The target is thymidylate kinase from Sulfurihydrogenibium sp., with the sequence: MFVVLEGIDGSGKTTLISILNKRISNSIILKENTDFVSEMERNPENAVEIFERFCKERIEFSDKVREYLRLGKTVILDRYFPSSLCYQIGACEERGFDCNGLADVYQKYYPKWLKPDLIFILSTDLQTCIERIKERGELVEENILRKVKECYDSLSDLVDNVYYIEDEKDVFSIIKSIKKV

The starting design is a 69-residue minibinder: GLEEIMSHMTLIEYVMYKQAVKDIADAREALAEALRSGASEAKIEKIRRKLARLIRLANKLLEKGKRRM

The predicted pose of the binder on its target:
């Protein structure tokens, strides 16, 4: 089973991943390399090419996921293409990127990526997420985070197999209901 | 018309709508090939269910564009 976890910064995703890793037998937690994000910010004139390199690398990452699935593992992926939609494309104007260029690259590669069985989105409200980031002593770009939250809130209208959750109990309830024959 | 509806979509909605249209076309081709080749009833039904889901997603996206007109 291929499961993706999503949510804005401050939503509690790290805590959820830790709980799921301990409680789901024969599971593996994976995360893509996200160095491209800061590279895009440092080089906005080349952001589309940097994003395309990442989208191409995701094809190889999909092959890695397929391998674990063939071995009978449950793959729990910490962010996937919903993060690309919401963090890179959904906030592209606020970040000063070529929005149409990013969208064109996404469309070119999306068909080549392995599709997850389930996408869980943490539904923590925006203000709570902002407060948590500030309590950690981190700078928050509230306008960007608001655009990303709006994107995640609409994602069930854009992508199949999306479920909004508050905590691990919701995750196990949904997994249990799908596994019943 | 359709072009006017699409012009009222957000960028993300437009991207996902175009992807759904491509996936619908591919699923229709796969269904036609499965029927011509005499594929199993189970395989044909799986393709039909996928096609129905994609059409529902495309229709949801069109409704979003329409509501902004």
């Amino acid at each position: 089973m291929f499961v993706v976890l999503e949510g804005i910064d401050g939503s509690g995703k790290t805590t959820l991943i830790s709980i799921l890793n301990k409680r789901i037998s024969n599971s593996i937690i994976l995360k893509e390399n996200t160095d491209f994000v800061s590279e895009m910010e440092r080089n906005p004139e080349n952001a589309v090419e940097i994003f395309e390199r990442f989208c191409k690398e995701r094809i190889e990452f999909s092959d890695k996921v397929r391998e674990y699935l063939r071995l009978g593992k449950t793959v729990i992926l910490d962010r996937y293409f919903p993060s690309s939609l919401c963090y890179q494309i959904g906030a592209c104007e606020e970040r000063g990127f070529d929005c149409n260029g990013l969208a064109d690259v996404y469309q070119k590669y999306y068909p080549k990526w392995l599709k997850p069985d389930l996408i869980f989105i943490l539904s923590t409200d925006l203000q709570t997420c902002i407060e948590r980031i500030k309590e950690r002593g981190e700078l928050v770009e509230e306008n960007i985070l608001r655009k990303v939250k709006e994107c995640y809130d609409s994602l069930s209208d854009l992508v199949d197999n999306v479920y909004y959750i508050e905590d691990e109990k919701d995750v196990f309830s949904i997994i249990k209901s799908i596994k019943k024959v | 018309g359709l072009e006017e509806i699409m012009s009222h979509m957000t960028l993300i909605e437009y991207v996902m709508y175009k992807q759904a249209v491509k996936d619908i076309a591919d699923a229709r081709e796969a269904l036609a090939e499965a029927l011509r080749s005499g594929a199993s009833e189970a395989k044909i039904e799986k393709i039909r269910r996928k096609l129905a889901r994609l059409i529902r997603l495309a229709n949801k996206l069109l409704e979003k564009g329409k509501r902004r007109m």

All structures and outcomes described here are computed predictions, and none has been verified by measurement.

With E13->L and K18->R, the binder's predicted hold on the target loosens. Both positions lie in the binder's second helix, where E13 rests against target L158 and K18 only grazes target Q107. One change removes a negative charge and the other keeps a positive one, but the variant has no reliable pose to show which matters. The starting design remains the incumbent.

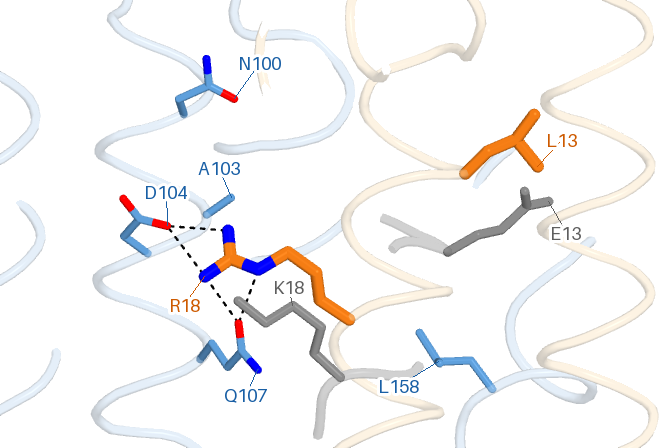
Binder changes E13->L and K18->R, with old side chains in gray, new ones in orange, and target residues including D104, Q107 and L158 in blue. In every panel, a dashed line is a polar contact in that particular model; the text counts only contacts that most of the models share.

Were the binder to take on V15->N and Q19->I, the expected result would be a loss of binding. In the incumbent's second helix, V15 sits against target A103, Y106 and Q107, with a backbone hydrogen bond to Q107, while Q19 meets target Y110 and P111. Asparagine may be too polar for the first site, and isoleucine may lack the reach for the second. Without a dependable pose, both explanations are tentative.

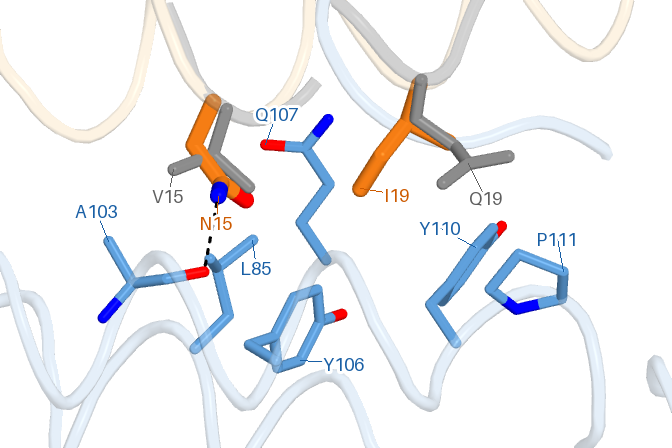
V15->N and Q19->I beside target A103, Y106, Q107, Y110 and P111.

I12->K and K64->Q are predicted to render the binder far less potent at binding than the incumbent. I12, in the second helix, occupies a largely nonpolar patch formed by target L85, G90, C151 and L158, where a lysine's charge would probably be costly to bury. In the third helix, glutamine cannot keep the salt bridge from K64 to target D157. The variant cannot be placed with confidence, and either change could contribute.

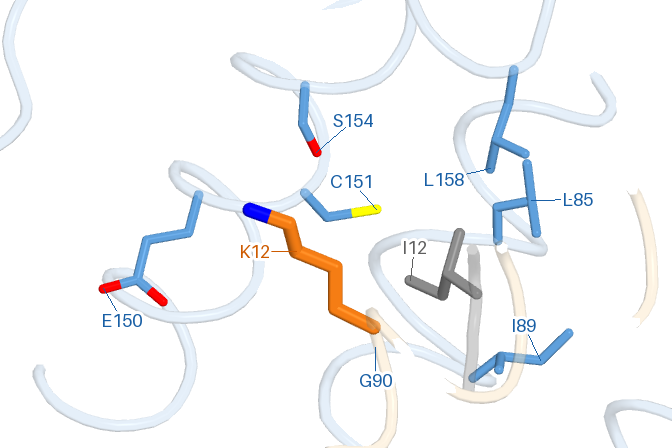
I12->K among target L85, I89, G90, C151 and L158.

Relative to the incumbent, I12->E and L61->R make a much poorer predicted binder. Both I12 and the third helix's L61 touch target L158, so this design swaps two hydrophobic partners of that leucine for charged residues. No clear pose emerges. Charge of either sign at position 12 now accompanies a large loss, which suggests that the patch prefers a nonpolar side chain, although neither substitution is tested alone.

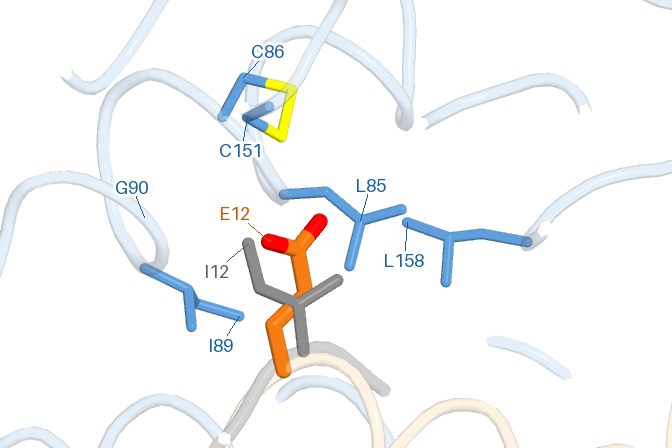
I12->E, with the variant laid onto the earlier design's pose, near target L85, I89, G90, C151 and L158.

The model's output for L57->Y, L61->I and K64->Q is impaired binding. In the incumbent's third helix, L57 brushes target D157, L61 leans on target L158, and K64 forms its salt bridge with target D157. The design adds a bulky phenol, moves a side-chain branch toward the backbone and removes a positive charge. The lost charge pairing is one plausible cost, but the pose is too uncertain to tell.

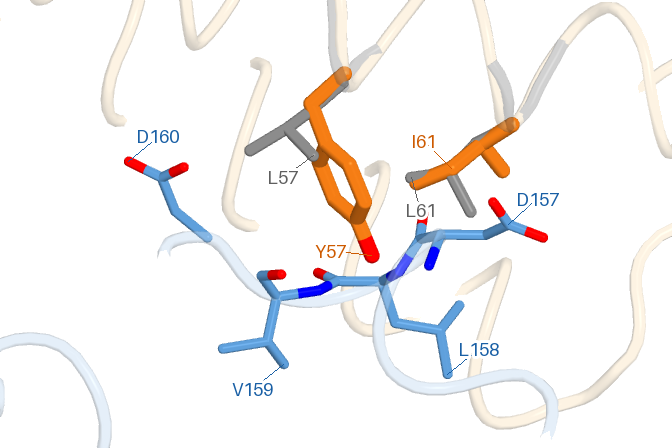
L57->Y and L61->I, with the variant laid onto the earlier design's pose, beside target D157, L158, V159 and D160.

With K18->Y and Q19->R, the binder's modelled grip loosens. These neighbours in the second helix face the target stretch that carries Q107, Y110 and P111. The changes put a ring at 18 and move the positive charge to 19, where a longer side chain may sit less comfortably against target Y110 and P111. The variant has no settled pose, so its contacts cannot explain the loss.

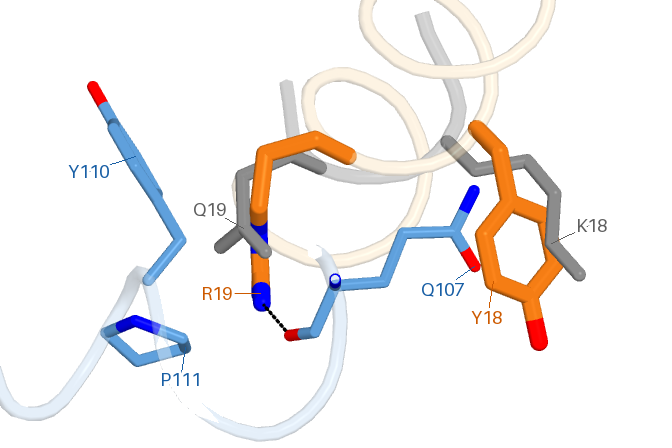
K18->Y and Q19->R next to target Q107, Y110 and P111.

Were the binder to adopt V15->T, M16->W and L61->M, the predicted result would be a large loss of binding. M16, in the second helix, lies against target L85 and L158, and a rigid indole may not fit where its flexible chain does. Threonine also brings a hydroxyl into the mostly nonpolar surroundings of V15, while methionine at 61 replaces another partner of target L158. There is no trustworthy pose, and the starting design still stands.

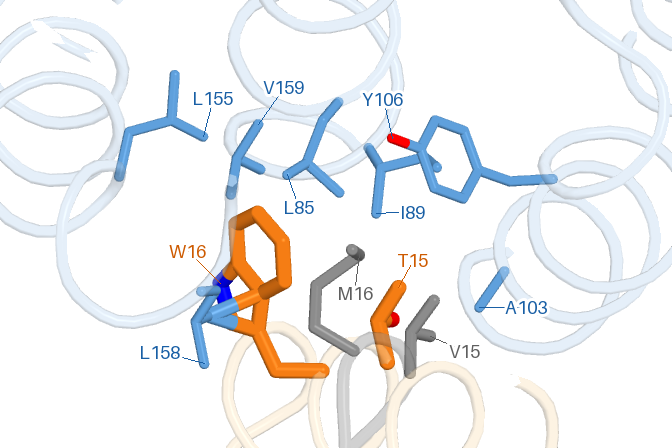
M16->W and V15->T among target L85, I89, A103, Y106 and L158.

M16->L and K18->Q are expected to render the binder more potent at binding than the incumbent. L16 keeps the contacts with target L85 and L158 and adds target V159, while Q18 settles against target Q107, which the lysine hardly reached. Elsewhere, binder D23 gains a contact with target Y110, and binder K64 loses its salt bridge to target D157. Closer packing along the second helix may outweigh that loss, though neither change can be credited separately. This design becomes the incumbent, and both changes carry forward.

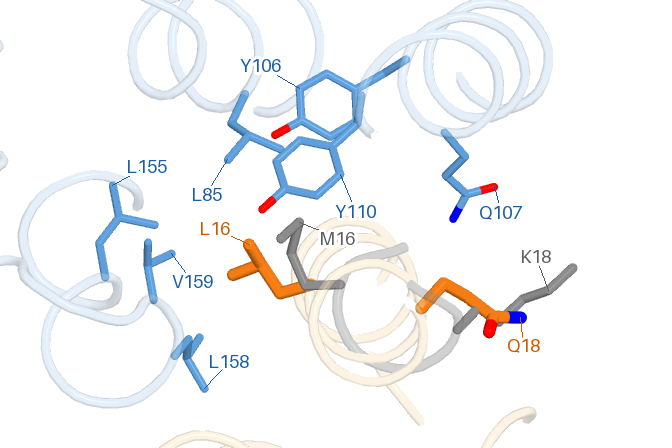
M16->L and K18->Q with target L85, Q107, Y110, L158 and V159.

Relative to the incumbent, K22->L and A42->E make a better predicted binder. In the second helix, K22 donates a hydrogen bond to the backbone of target Q107 and touches target P111. Leucine gives up the hydrogen bond but stays against the proline, whose nonpolar ring plausibly suits it. Position 42, in the third helix, has no lasting contact with the target as either alanine or glutamate. The contacts do not fully explain the gain, and both changes pass into the new incumbent.

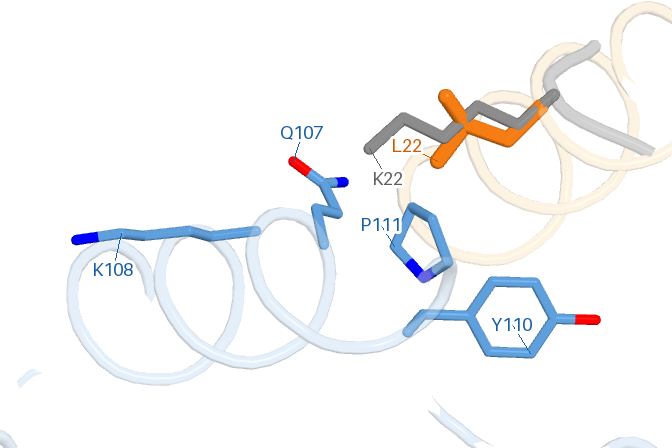
K22->L beside target Q107, K108, Y110 and P111.

For Q18->K, L22->K and L57->F, the model returns severely impaired binding. Where Q18 rested on target Q107, K18 makes a backbone hydrogen bond to it and a salt bridge with target D104. Position 22 moves from target P111 to Q107. In the third helix, L57 by now lies along target L158, V159 and D160, whereas F57 covers D157 and L158. The whole binder shifts: L11 and I12 leave target I89, L11 meets target C92 and E93, and V15 trades target L85 for I89. The new salt bridge may be poor compensation for disturbing these hydrophobic contacts, and the incumbent stays.

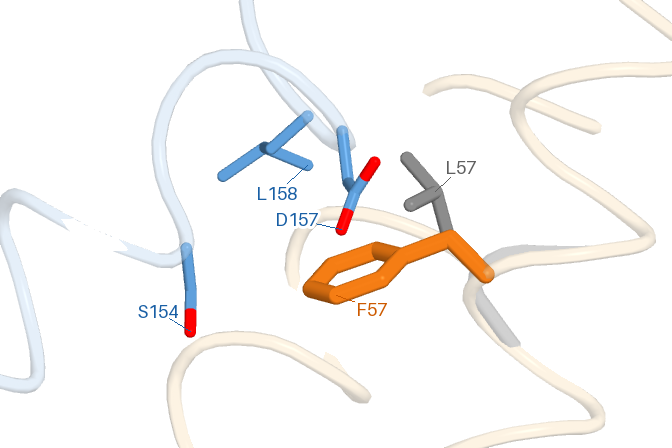
L57->F, with the old binder laid onto the new pose, beside target S154, D157 and L158.

With I12->R, L35->I and L57->F, the computed hold on the target weakens sharply. In the incumbent, I12 fits against target I89 and G90, a site that offers little to a long, charged arginine. L35, further along the second helix, makes no persistent contact with the target, and the ring at 57 replaces the leucine lying along target L158, V159 and D160. The variant yields no reliable pose. The earlier charged variants make position 12 a likely contributor, but the other changes cannot be cleared.

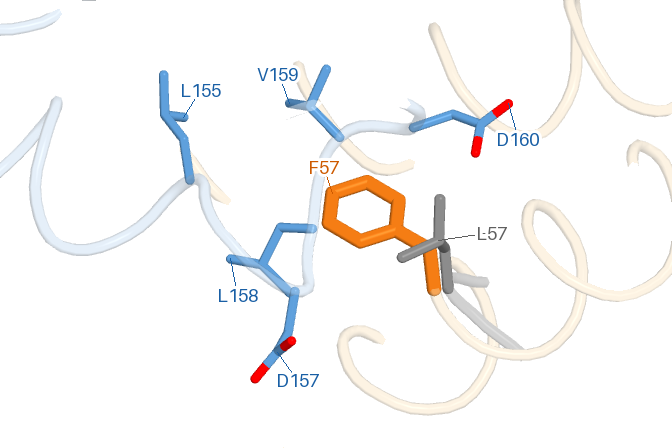
L57->F, with the variant laid onto the earlier design's pose, near target D157, L158, V159 and D160.

Were the binder to take on M6->E and L57->F, the expected result would be a large loss of binding. Position 6, in the first helix, has no stable contact with the target before or after. F57 sits on target S154, D157 and L158, giving up the leucine's contacts with target V159 and D160, and the pose moves. Binder Q19 reaches target L158 and binder K50 forms a salt bridge with target D160, but I12 loses target I89, V15 loses target Y106 and L16 loses target L158. Again, an added charge pair seems not to make up for weaker packing by the second helix. Neither change is kept.

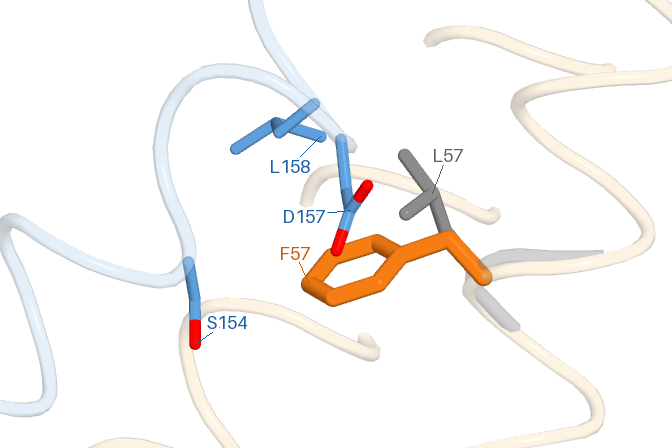
L57->F against target S154, D157 and L158, with the old binder laid onto the new pose.

L16->M, Q18->K and L57->F are predicted to render the binder more potent at binding than the incumbent. In the incumbent, L16 touches only target L158, whereas M16 in the shifted pose spreads across target L85, C151, S154, L155 and L158. K18 keeps the glutamine's contact with target Q107, and F57 again lies over target S154, D157 and L158. Binder Q19 gains target L158 and binder K50 pairs with target D160. In exchange, Q19 and D23 lose their hydrogen bonds to target Y106 and Y110 respectively, and L22 leaves target P111.

Every earlier design with F57 had leucine at 16 and fared far worse than its incumbent. A reasonable inference is that the ring favors a pose in which flexible methionine fills the hydrophobic patch better than the shorter, branched leucine, although no variant isolates that pairing. All three changes enter the new incumbent, returning positions 16 and 18 to their starting residues.

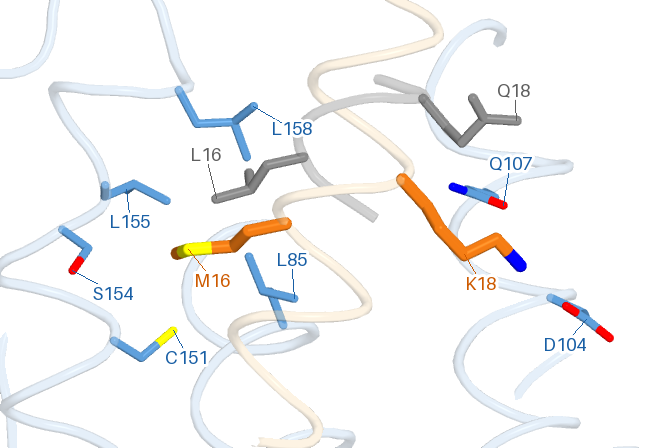
L16->M and Q18->K with target L85, Q107, C151, S154, L155 and L158.

Relative to the incumbent, R53->Q and F57->L make a far poorer predicted binder. R53, in the third helix, rests on target D157, forms a hydrogen bond to its backbone and makes a salt bridge with target D160. The shorter, neutral glutamine merely skims D160. L57 retains target L158 but not the ring's contacts with target S154 and D157. As the pose shifts, binder K60 and L61 settle on target D157 and L158 respectively, while M16 loses target C151 and S154 and Q19 loses target L158. R53 and F57 may together hold the binder where M16 packs well, and the incumbent keeps both.

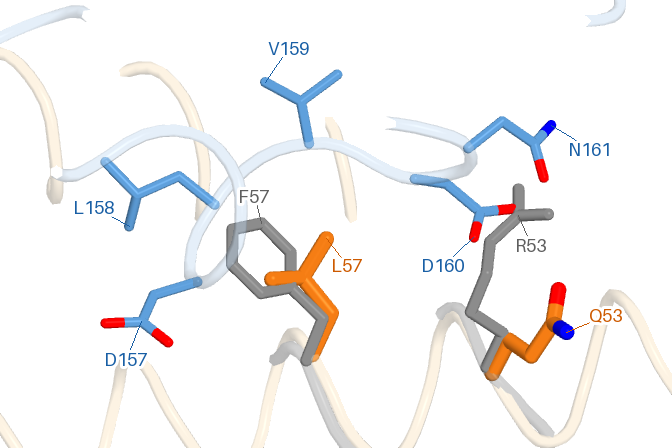
F57->L and R53->Q, with the old binder laid onto the new pose, beside target D157, L158, V159 and D160.

The model's output for I12->R, Y14->H and K50->F is greatly impaired binding. In the incumbent, I12 nestles against target G90 and C151, nearby Y14 has no consistent target contact, and K50 in the third helix pairs with target D160. The design thus puts a charge at a nonpolar site and replaces the partner of an acidic residue with a hydrocarbon ring. Either could be costly, but no dependable pose is available to separate them, and the changes are dropped.

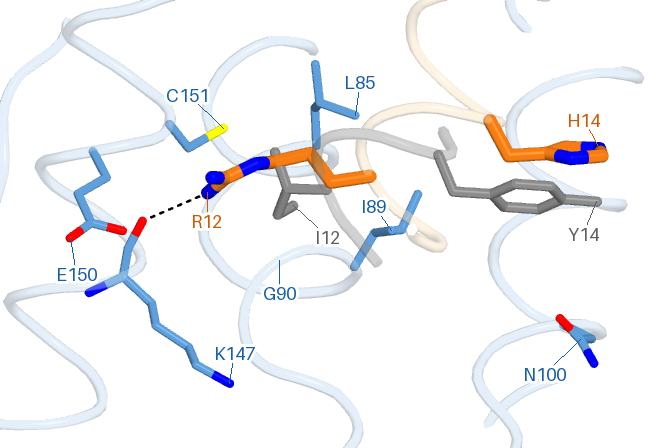
I12->R and Y14->H near target L85, I89, G90, E150 and C151.

With M6->I and I12->F, the binder's predicted hold loosens greatly. Position 6 still makes no regular contact with the target. F12 keeps the isoleucine's contacts with target G90 and C151 and adds target I89, but its neighbours rearrange: L11 trades target I89 for E93, V15 trades target L85 for I89, and M16 loses target C151. Binder R53 also gains a hydrogen bond to the backbone of target S156. The larger ring may crowd the residues around it, which would mean that position 12 needs a suitable size as well as a nonpolar side chain. An effect of M6->I cannot be excluded.

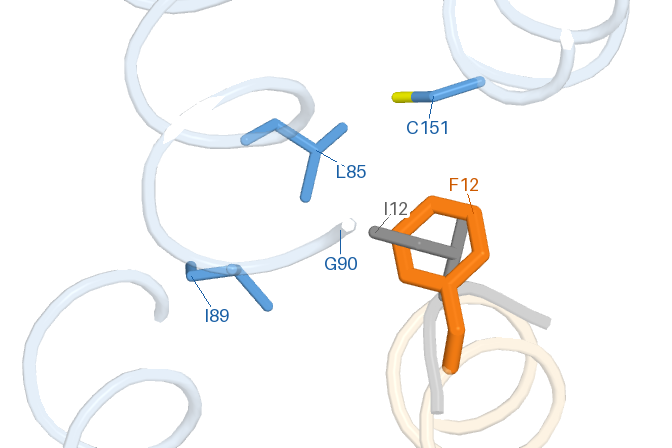
I12->F among target L85, I89, G90 and C151.

The best design overall is the incumbent that arose from L16->M, Q18->K and L57->F. It differs from the start by K22->L, A42->E and L57->F, has a confidently modelled interface, and is predicted to bind far better than the starting design. Its sequence is: GLEEIMSHMTLIEYVMYKQAVLDIADAREALAEALRSGASEEKIEKIRRKLARLIRFANKLLEKGKRRM

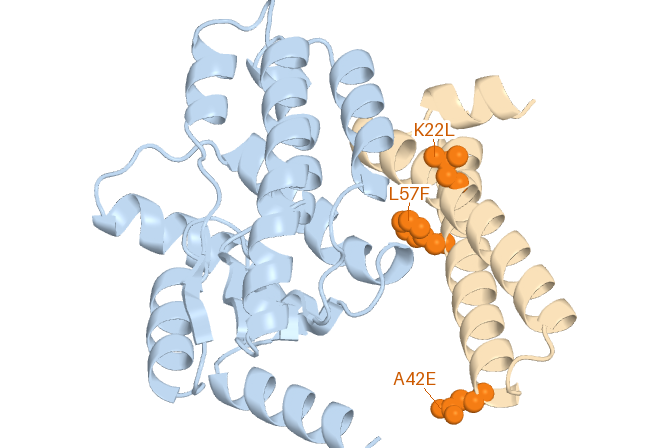
The whole final complex, with the target in pale blue, the binder in pale orange, and the side chains that differ from the start as orange spheres.

The predictions favor a binder whose second helix lays aliphatic side chains on the target's hydrophobic surface. L11 meets target I89 and C99, I12 meets target G90 and C151, V15 meets target L85 and A103, and M16 spans target L85, C151, S154, L155 and L158. Beside them, the longer polar side chains of K18 and Q19 cover target Q107, Y110 and L158. L22 and E42 come from a favorable design, but neither carries the final interface.

On the third helix, the predictions favor nonpolar cover for target L158 from L54 and F57, with the ring at 57 succeeding only alongside methionine at 16. They also favor positive side chains facing the target's two nearby aspartates: K50 and R53 toward D160, and K60 toward D157.

The changes to avoid, each seen only in combination with others, are a charge or a large ring at 12, a polar residue at 15, tryptophan at 16, phenylalanine at 57 with leucine at 16, and removal of the positive charge at 50 or 53. Across these models, an added salt bridge appears to help only when the second helix stays well seated on the hydrophobic patch.